# Tuning a helical minibinder against ribosomal protein bL9

This site on bL9, a protein of the large ribosomal subunit, asks a binder to fit two kinds of surface at once. Glycine and alanine leave stretches of backbone exposed, while tyrosine rings and polar side chains project right beside them.

The target sequence, from the Terrabacteria group: MKVILLKDVKGTGKKGEVKEVAEGYARNYLIPRKLAVMATEGNLNSLKDQKRREEKRKEEERIEAKRLGEKLSGLTVKLTTKTGEGGRIFGSITSKQISQALKKQFQLDVDKKKIQLDEPIRTLGVTKVPVKLHPEVTAELSVQVVEE

The starting binder, 63 residues long: SSEEEERLIAEIEEKLPEINEKMLQNKSPIVDKIFDEMMRAYRQGDYEKALSLAEFLLKILDQ

Folding the sequences together gives this model.
Amino acid sequence: MKVILLKDVKGTGKKGEVKEVAEGYARNYLIPRKLAVMATEGNLNSLKDQKRREEKRKEEERIEAKRLGEKLSGLTVKLTTKTGEGGRIFGSITSKQISQALKKQFQLDVDKKKIQLDEPIRTLGVTKVPVKLHPEVTAELSVQVVEE
Amino acid sequence: SSEEEERLIAEIEEKLPEINEKMLQNKSPIVDKIFDEMMRAYRQGDYEKALSLAEFLLKILDQ
Repeated sequence: MKVILLKDVKGTGKKGEVKEVAEGYARNYLIPRKLAVMATEGNLNSLKDQKRREEKRKEEERIEAKRLGEKLSGLTVKLTTKTGEGGRIFGSITSKQISQALKKQFQLDVDKKKIQLDEPIRTLGVTKVPVKLHPEVTAELSVQVVEE
Repeated sequence: SSEEEERLIAEIEEKLPEINEKMLQNKSPIVDKIFDEMMRAYRQGDYEKALSLAEFLLKILDQ
């Protein structure tokens, strides 16, 4: 008997898999506990449509991330700061400030958590900062820190 | 008691996937009937009987 697993079942399979199982195992355990449904034509078509929609959604996300990454790689976001003695900056530039500057200067919404800044920027000039927009898409953002 | 029942349930549920795989390899009306009796005992809360039947199924399916 073929079933579609609704959840991971140890020793049987993973969520979303179509598995051949013993009829008694399906009827007495898997189905009553809502761990699986019968692999009817209707249920198989619904699974196929869901997988196709998910694949399409994932590809659209990747393409959009790539578009944003190309846009970011062509930009220089400018931040001003006060300097002290010898041209050292007073304080530091954080991912939050970079995110806010991107929204203000370019009207781009980039989550600060995606901005891969290991340490706050403490120097004047241009720093290239990786932005991980998607597991497969990382852009390089130019961040220019200038004196007020 | 409650702890002993939980242990019996866990043991039965650990054996179910193995019993399923072996039943697929060796289809038998007698095995199917014993499996149904095991699951009936399980649903009725007779976990000692259900575990005994599960162990018996594994023994005969291994031959």

All structures and binding outcomes here are computed predictions, not measurements.

The binder's first helix meets the target's loop residues G11 and A22, strand residues E20 and V21, and helical residues Y25, Y29 and R33. Its second helix lies against target G24, Y25, N28, Y29 and R33. Each round makes one mutation in the baseline, the best design so far, and only a predicted improvement is carried forward.

## Round 1: F35L

Binder F35, in helix 2, rests on target G24 and Y25. The F35L variant's predicted engagement with the target fades. Leucine reaches only G24, and binder M23 loses target A22, suggesting that the ring's breadth helps seat the binder.

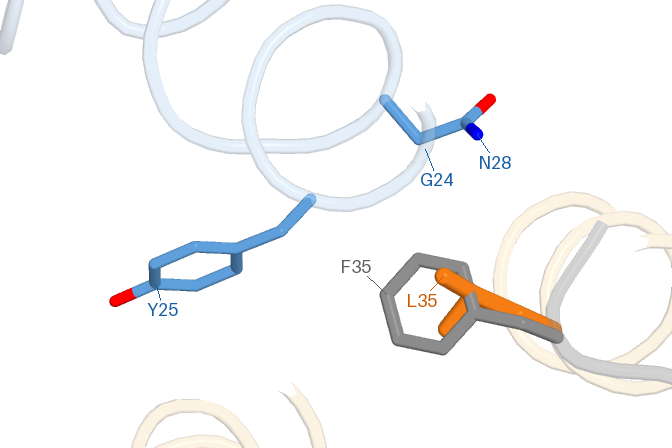
F35L beside target G24, Y25 and N28, with the old side chain gray, the new one orange and the target's residues blue. Throughout, dashed lines are the polar contacts of just the one model drawn; the text counts only contacts that most of the models share.

## Round 2: N20I

Binder N20, in helix 1, touches target V21 and Y25 and hydrogen-bonds to the A22 backbone. The N20I form is predicted to grip far less tightly. No reliable pose emerges. Isoleucine cannot make that hydrogen bond, and its branched shape may also fit poorly.

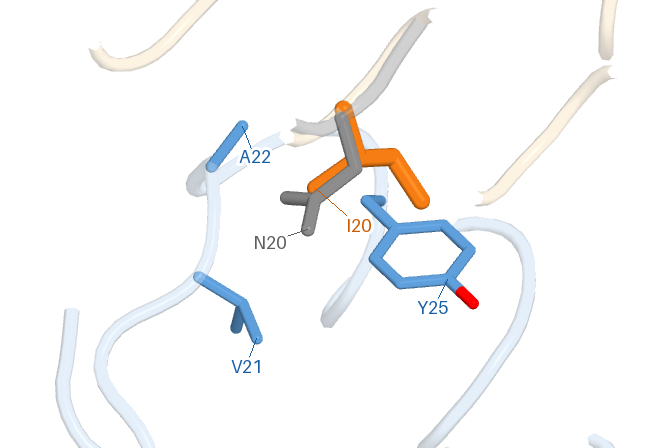
N20I laid onto the earlier design's pose, with target V21, A22 and Y25.

## Round 3: M39Q

Binder M39, in helix 2, lies against target N28 and Y29. Once M39Q is introduced, predicted binding becomes much weaker. The binder's placement is uncertain. Glutamine has a similar length, so the likely cost is burying a polar amide.

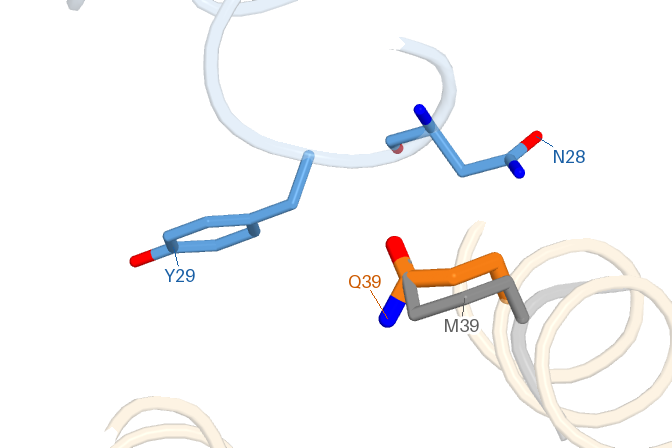
M39Q with target N28 and Y29.

## Round 4: L24D

Binder L24, in helix 1, covers target E20, V21 and A22. Against the baseline, L24D loses heavily on predicted affinity. The complex is not modelled with confidence. Aspartate removes nonpolar surface and probably repels target E20.

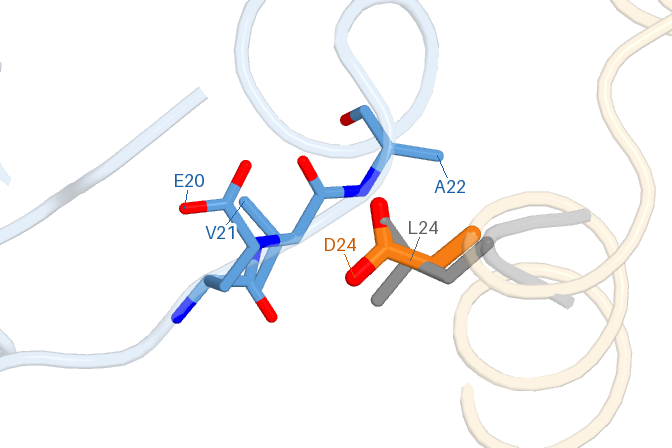
L24D laid onto the earlier design's pose, with target E20, V21 and A22.

## Round 5: L24Y

The same binder leucine, over target E20, V21 and A22, becomes tyrosine. The variant is predicted to be a worse binder than the baseline. Tyrosine keeps those contacts, but binder R43 loses its hydrogen bond to target N28, perhaps because the larger ring shifts the binder.

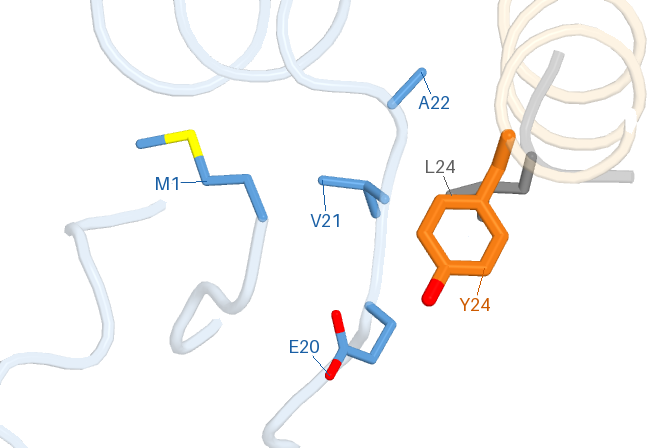
L24Y with target M1, E20, V21 and A22.

## Round 6: L16P

Binder L16, in helix 1, sits against target Y25 and Y29. The computed binding verdict on L16P is much worse. There is no dependable pose. Proline offers the rings less surface and, directly before binder P17, probably distorts the helix.

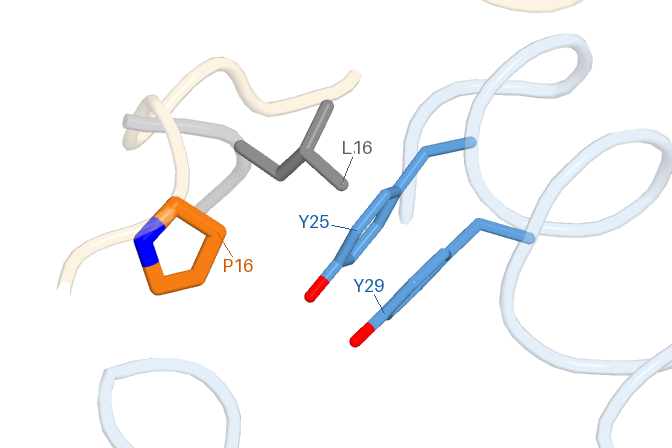
L16P laid onto the earlier design's pose, with target Y25 and Y29.

## Round 7: L24E

Glutamate replaces binder L24, which contacts target E20, V21 and A22. Predicted engagement fades sharply. The binder cannot be placed reliably. Extra length does not rescue an acid here, consistent with repulsion from target E20.

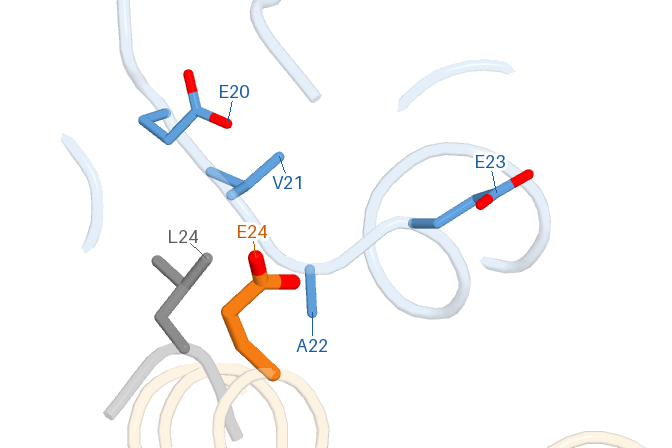
L24E with target E20, V21, A22 and E23.

## Round 8: P17Y

Binder P17, in helix 1, nestles against the target loop at G11. The P17Y form is expected to grip far less tightly. Its pose is uncertain. So close to the loop's backbone, there may be no room for tyrosine.

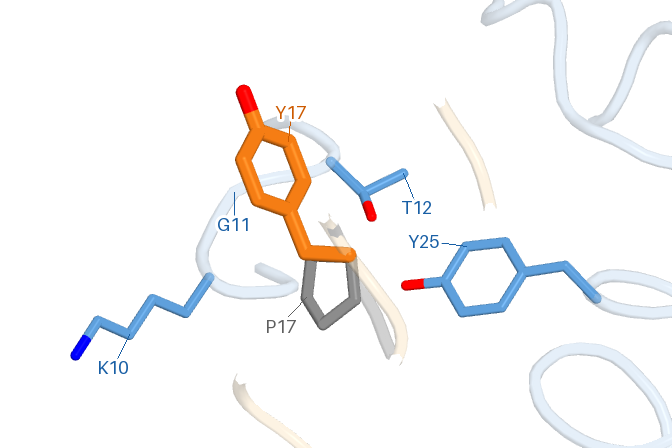
P17Y with target K10, G11, T12 and Y25.

## Round 9: L16F

Phenylalanine replaces binder L16 against target Y25 and Y29. With L16F introduced, the design becomes a weaker binder in the prediction. The ring touches both tyrosines, but binder E13 no longer rests on Y29, so the added bulk may disturb neighbouring packing.

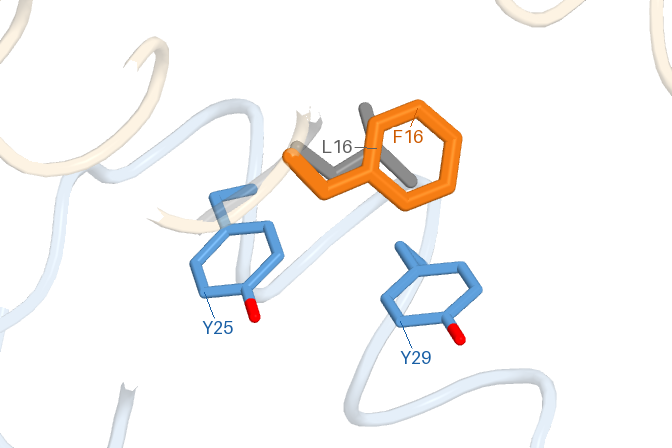
L16F with target Y25 and Y29.

## Round 10: M39N

Asparagine replaces binder M39 over target N28 and Y29. Against the baseline, M39N loses by a wide margin on predicted affinity. No trustworthy pose results. As with glutamine, a polar amide seems a poor substitute for nonpolar packing.

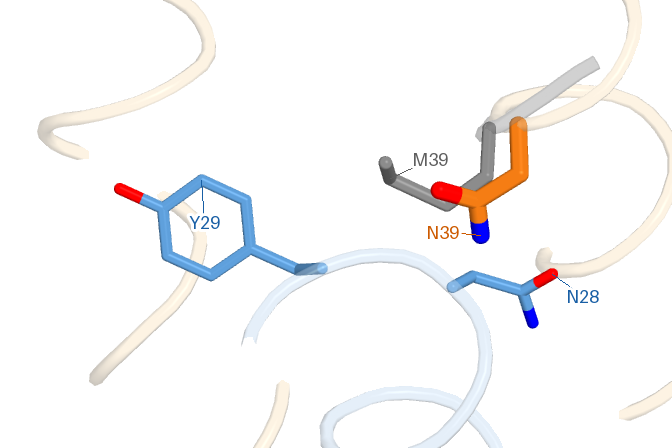
M39N with target N28 and Y29.

## Round 11: N20S

Serine replaces binder N20, which touches target V21 and Y25 and bonds to the A22 backbone. The variant is predicted to be a better binder and becomes the baseline. Serine gives up V21 but keeps Y25 and the backbone bond, while binder E13 gains a hydrogen bond to target Y29. A smaller side chain making the same bond may let the helix settle more comfortably.

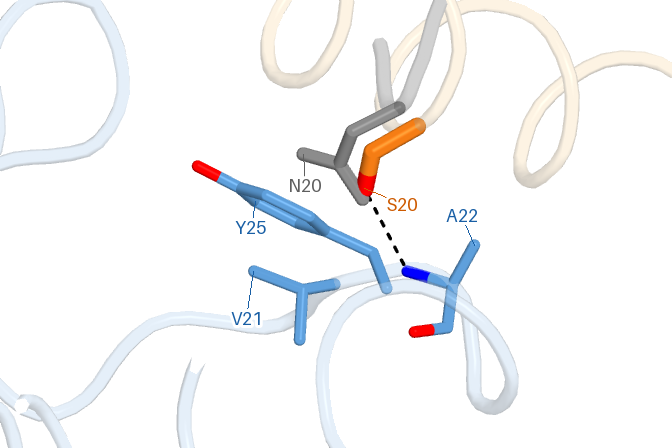
N20S with target V21, A22 and Y25.

## Round 12: F35Y

F35Y adds a hydroxyl to the binder ring lying on target G24 and Y25. The computed binding verdict is far worse. Tyrosine keeps both contacts and hydrogen-bonds to the Y25 backbone, but binder M23 loses target A22. The new bond may not repay the cost of desolvating and accommodating the hydroxyl.

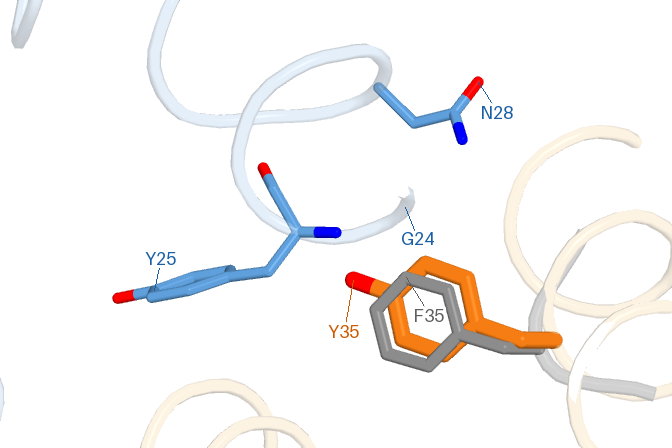
F35Y with target G24, Y25 and N28.

## Round 13: M39F

Phenylalanine replaces binder M39, which lies on target N28 and Y29. Predicted engagement intensifies, and M39F joins N20S in the baseline. The ring keeps both contacts and extends to target G24 and Y25. Broader packing plausibly outweighs the hydrogen bond lost between binder D36 and target N28.

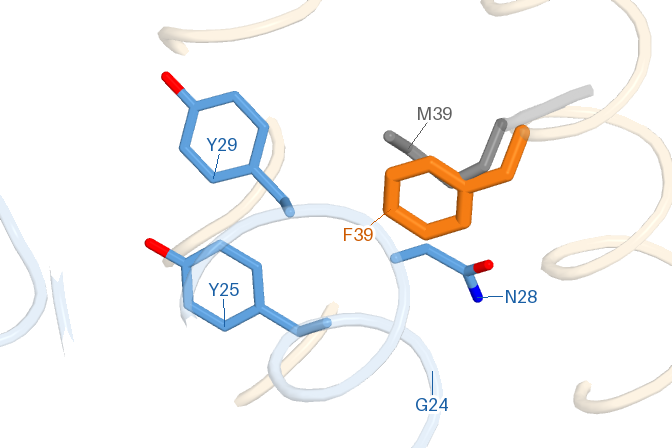
M39F with target G24, Y25, N28 and Y29.

## Round 14: S20Y

Binder S20 bonds to the target's A22 backbone and touches Y25. The S20Y form is predicted to grip much less tightly. No convincing pose is found. Tyrosine is probably too large, with its hydroxyl too far out to stand in for serine's.

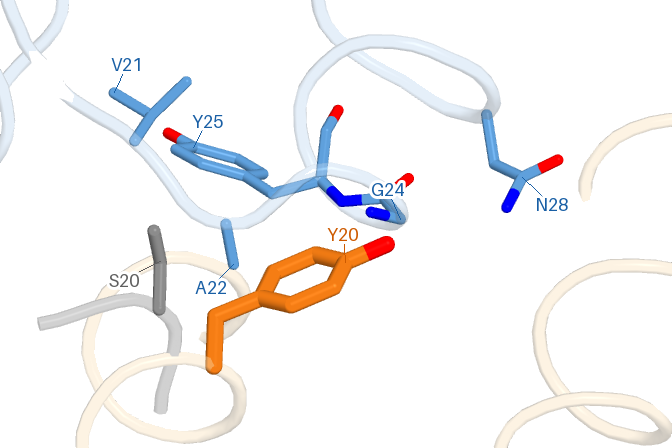
S20Y with target V21, A22, G24, Y25 and N28.

## Round 15: S20A

S20A removes the hydroxyl through which binder S20, next to target Y25, bonds to A22. Once it is introduced, predicted binding becomes weaker. Alanine still touches Y25, but the bond is gone, binder M23 loses target A22 and binder F39 loses target Y25. The bond appears to help align the surrounding interface.

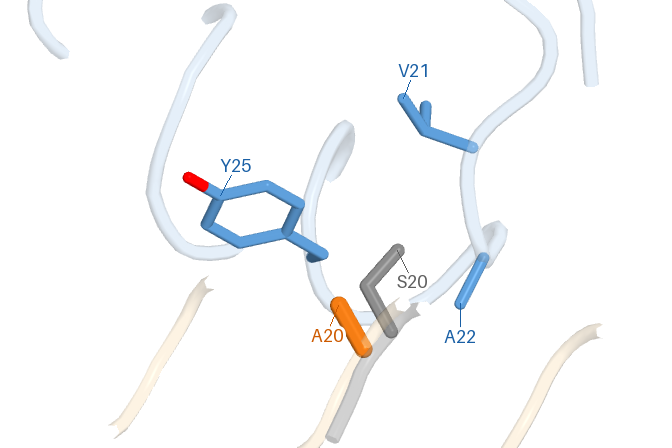
S20A with target V21, A22 and Y25.

## Round 16: P17T

Threonine replaces binder P17 against target G11. Compared with the baseline, P17T loses heavily on predicted affinity. Threonine still touches G11, while binder L24 loses target A22. These contacts hardly explain so large a drop; proline's effect on helix shape may matter.

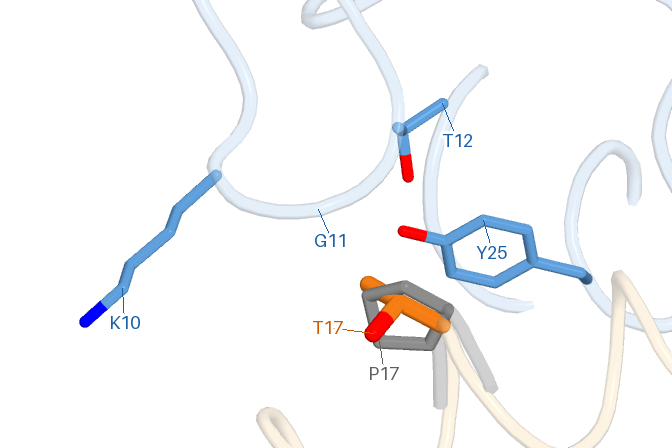
P17T with target K10, G11, T12 and Y25.

## Round 17: F35Y alongside F39

Binder F35, on target G24 and Y25, again becomes tyrosine, now with F39 a turn away. The variant is predicted to bind worse than the baseline. Tyrosine keeps both contacts, bonds to the Y25 backbone and reaches target A22, which binder M23 again loses. That repeated loss suggests the hydroxyl disrupts the local fit.

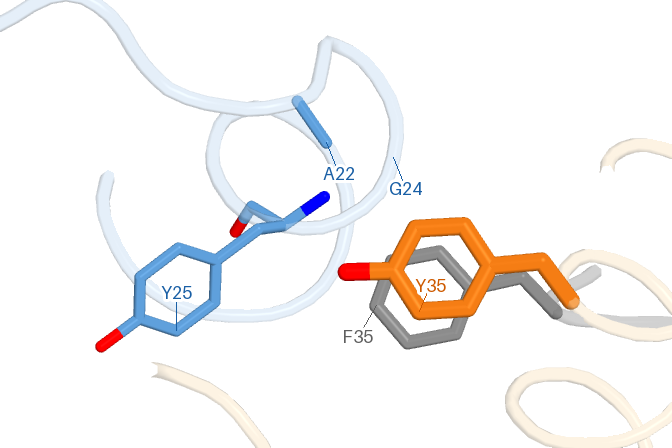
F35Y with target A22, G24 and Y25.

## Round 18: L16I

Binder L16, against target Y25 and Y29, becomes its isomer isoleucine. The computed binding verdict is about steady, so leucine stays. Isoleucine touches both rings. Binder D36 gains a salt bridge to target R27 and a hydrogen bond to N28, while binder L24 loses target A22; these changes may offset one another.

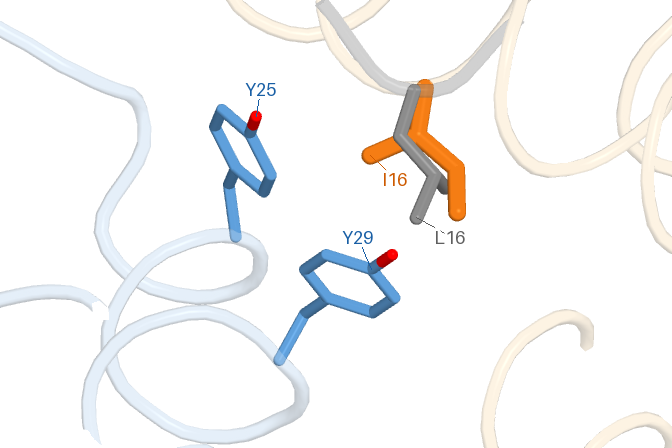
L16I with target Y25 and Y29.

## Round 19: S20N

Binder S20, which touches target Y25 and bonds to A22, returns to asparagine with F39 now present. Predicted engagement fades. Asparagine keeps those contacts and regains target V21, but binder L24 loses target A22 and binder F39 loses target Y25. The larger side chain may hold its neighbours away from the surface.

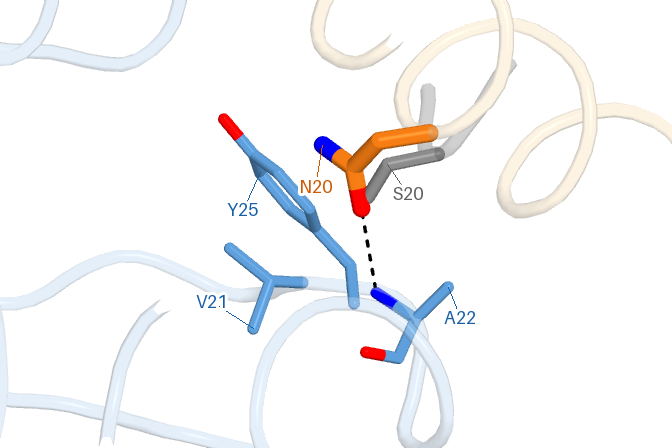
S20N with target V21, A22 and Y25.

## The N20S/M39F design

The best design overall carries N20S/M39F. It is predicted to bind far better than the starting design, and its interface is modelled with confidence.

Its sequence: SSEEEERLIAEIEEKLPEISEKMLQNKSPIVDKIFDEMFRAYRQGDYEKALSLAEFLLKILDQ

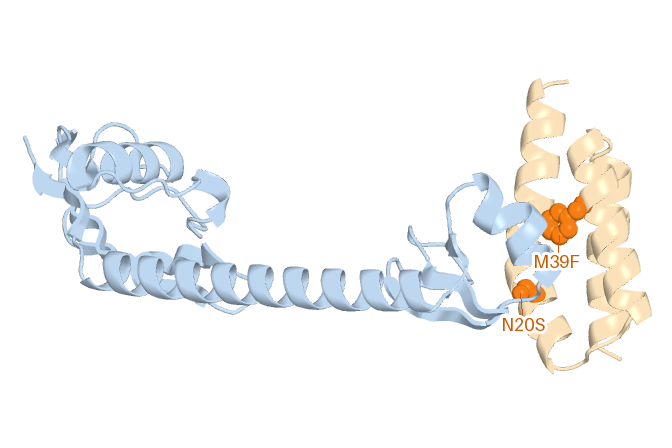
The whole final complex, with the target pale blue, the binder pale orange and the N20S/M39F side chains as orange spheres.

## What this target wants from a binder

The predictions favor a nonpolar patch over the target helix at G24, Y25 and Y29, supplied by binder positions 16, 35 and 39. Position 16 suits leucine or isoleucine, with phenylalanine worse and proline far worse. Position 35 prefers phenylalanine to both leucine and tyrosine, even though tyrosine adds a hydrogen bond. Position 39 does best with phenylalanine, accepts methionine and fares very poorly with amides.

Near target A22, the predictions favor a small hydrogen-bonding side chain at binder position 20. Serine outperforms asparagine, which bonds but is larger, and alanine, which is small but cannot make the bond. Binder position 24 prefers leucine over the target strand, and position 17 prefers proline against the target loop.

Binder M23 adds packing against target A22. Polar contacts complete the interface, from binder E13 and Y42 to target R33 and from binder R43 to target N28, though no mutation tests these binder positions directly.

The changes to avoid, by these predictions, are acids at binder position 24 facing target E20, bulky side chains at 20, polar groups at 35 or 39, proline at 16, and replacing the proline at 17.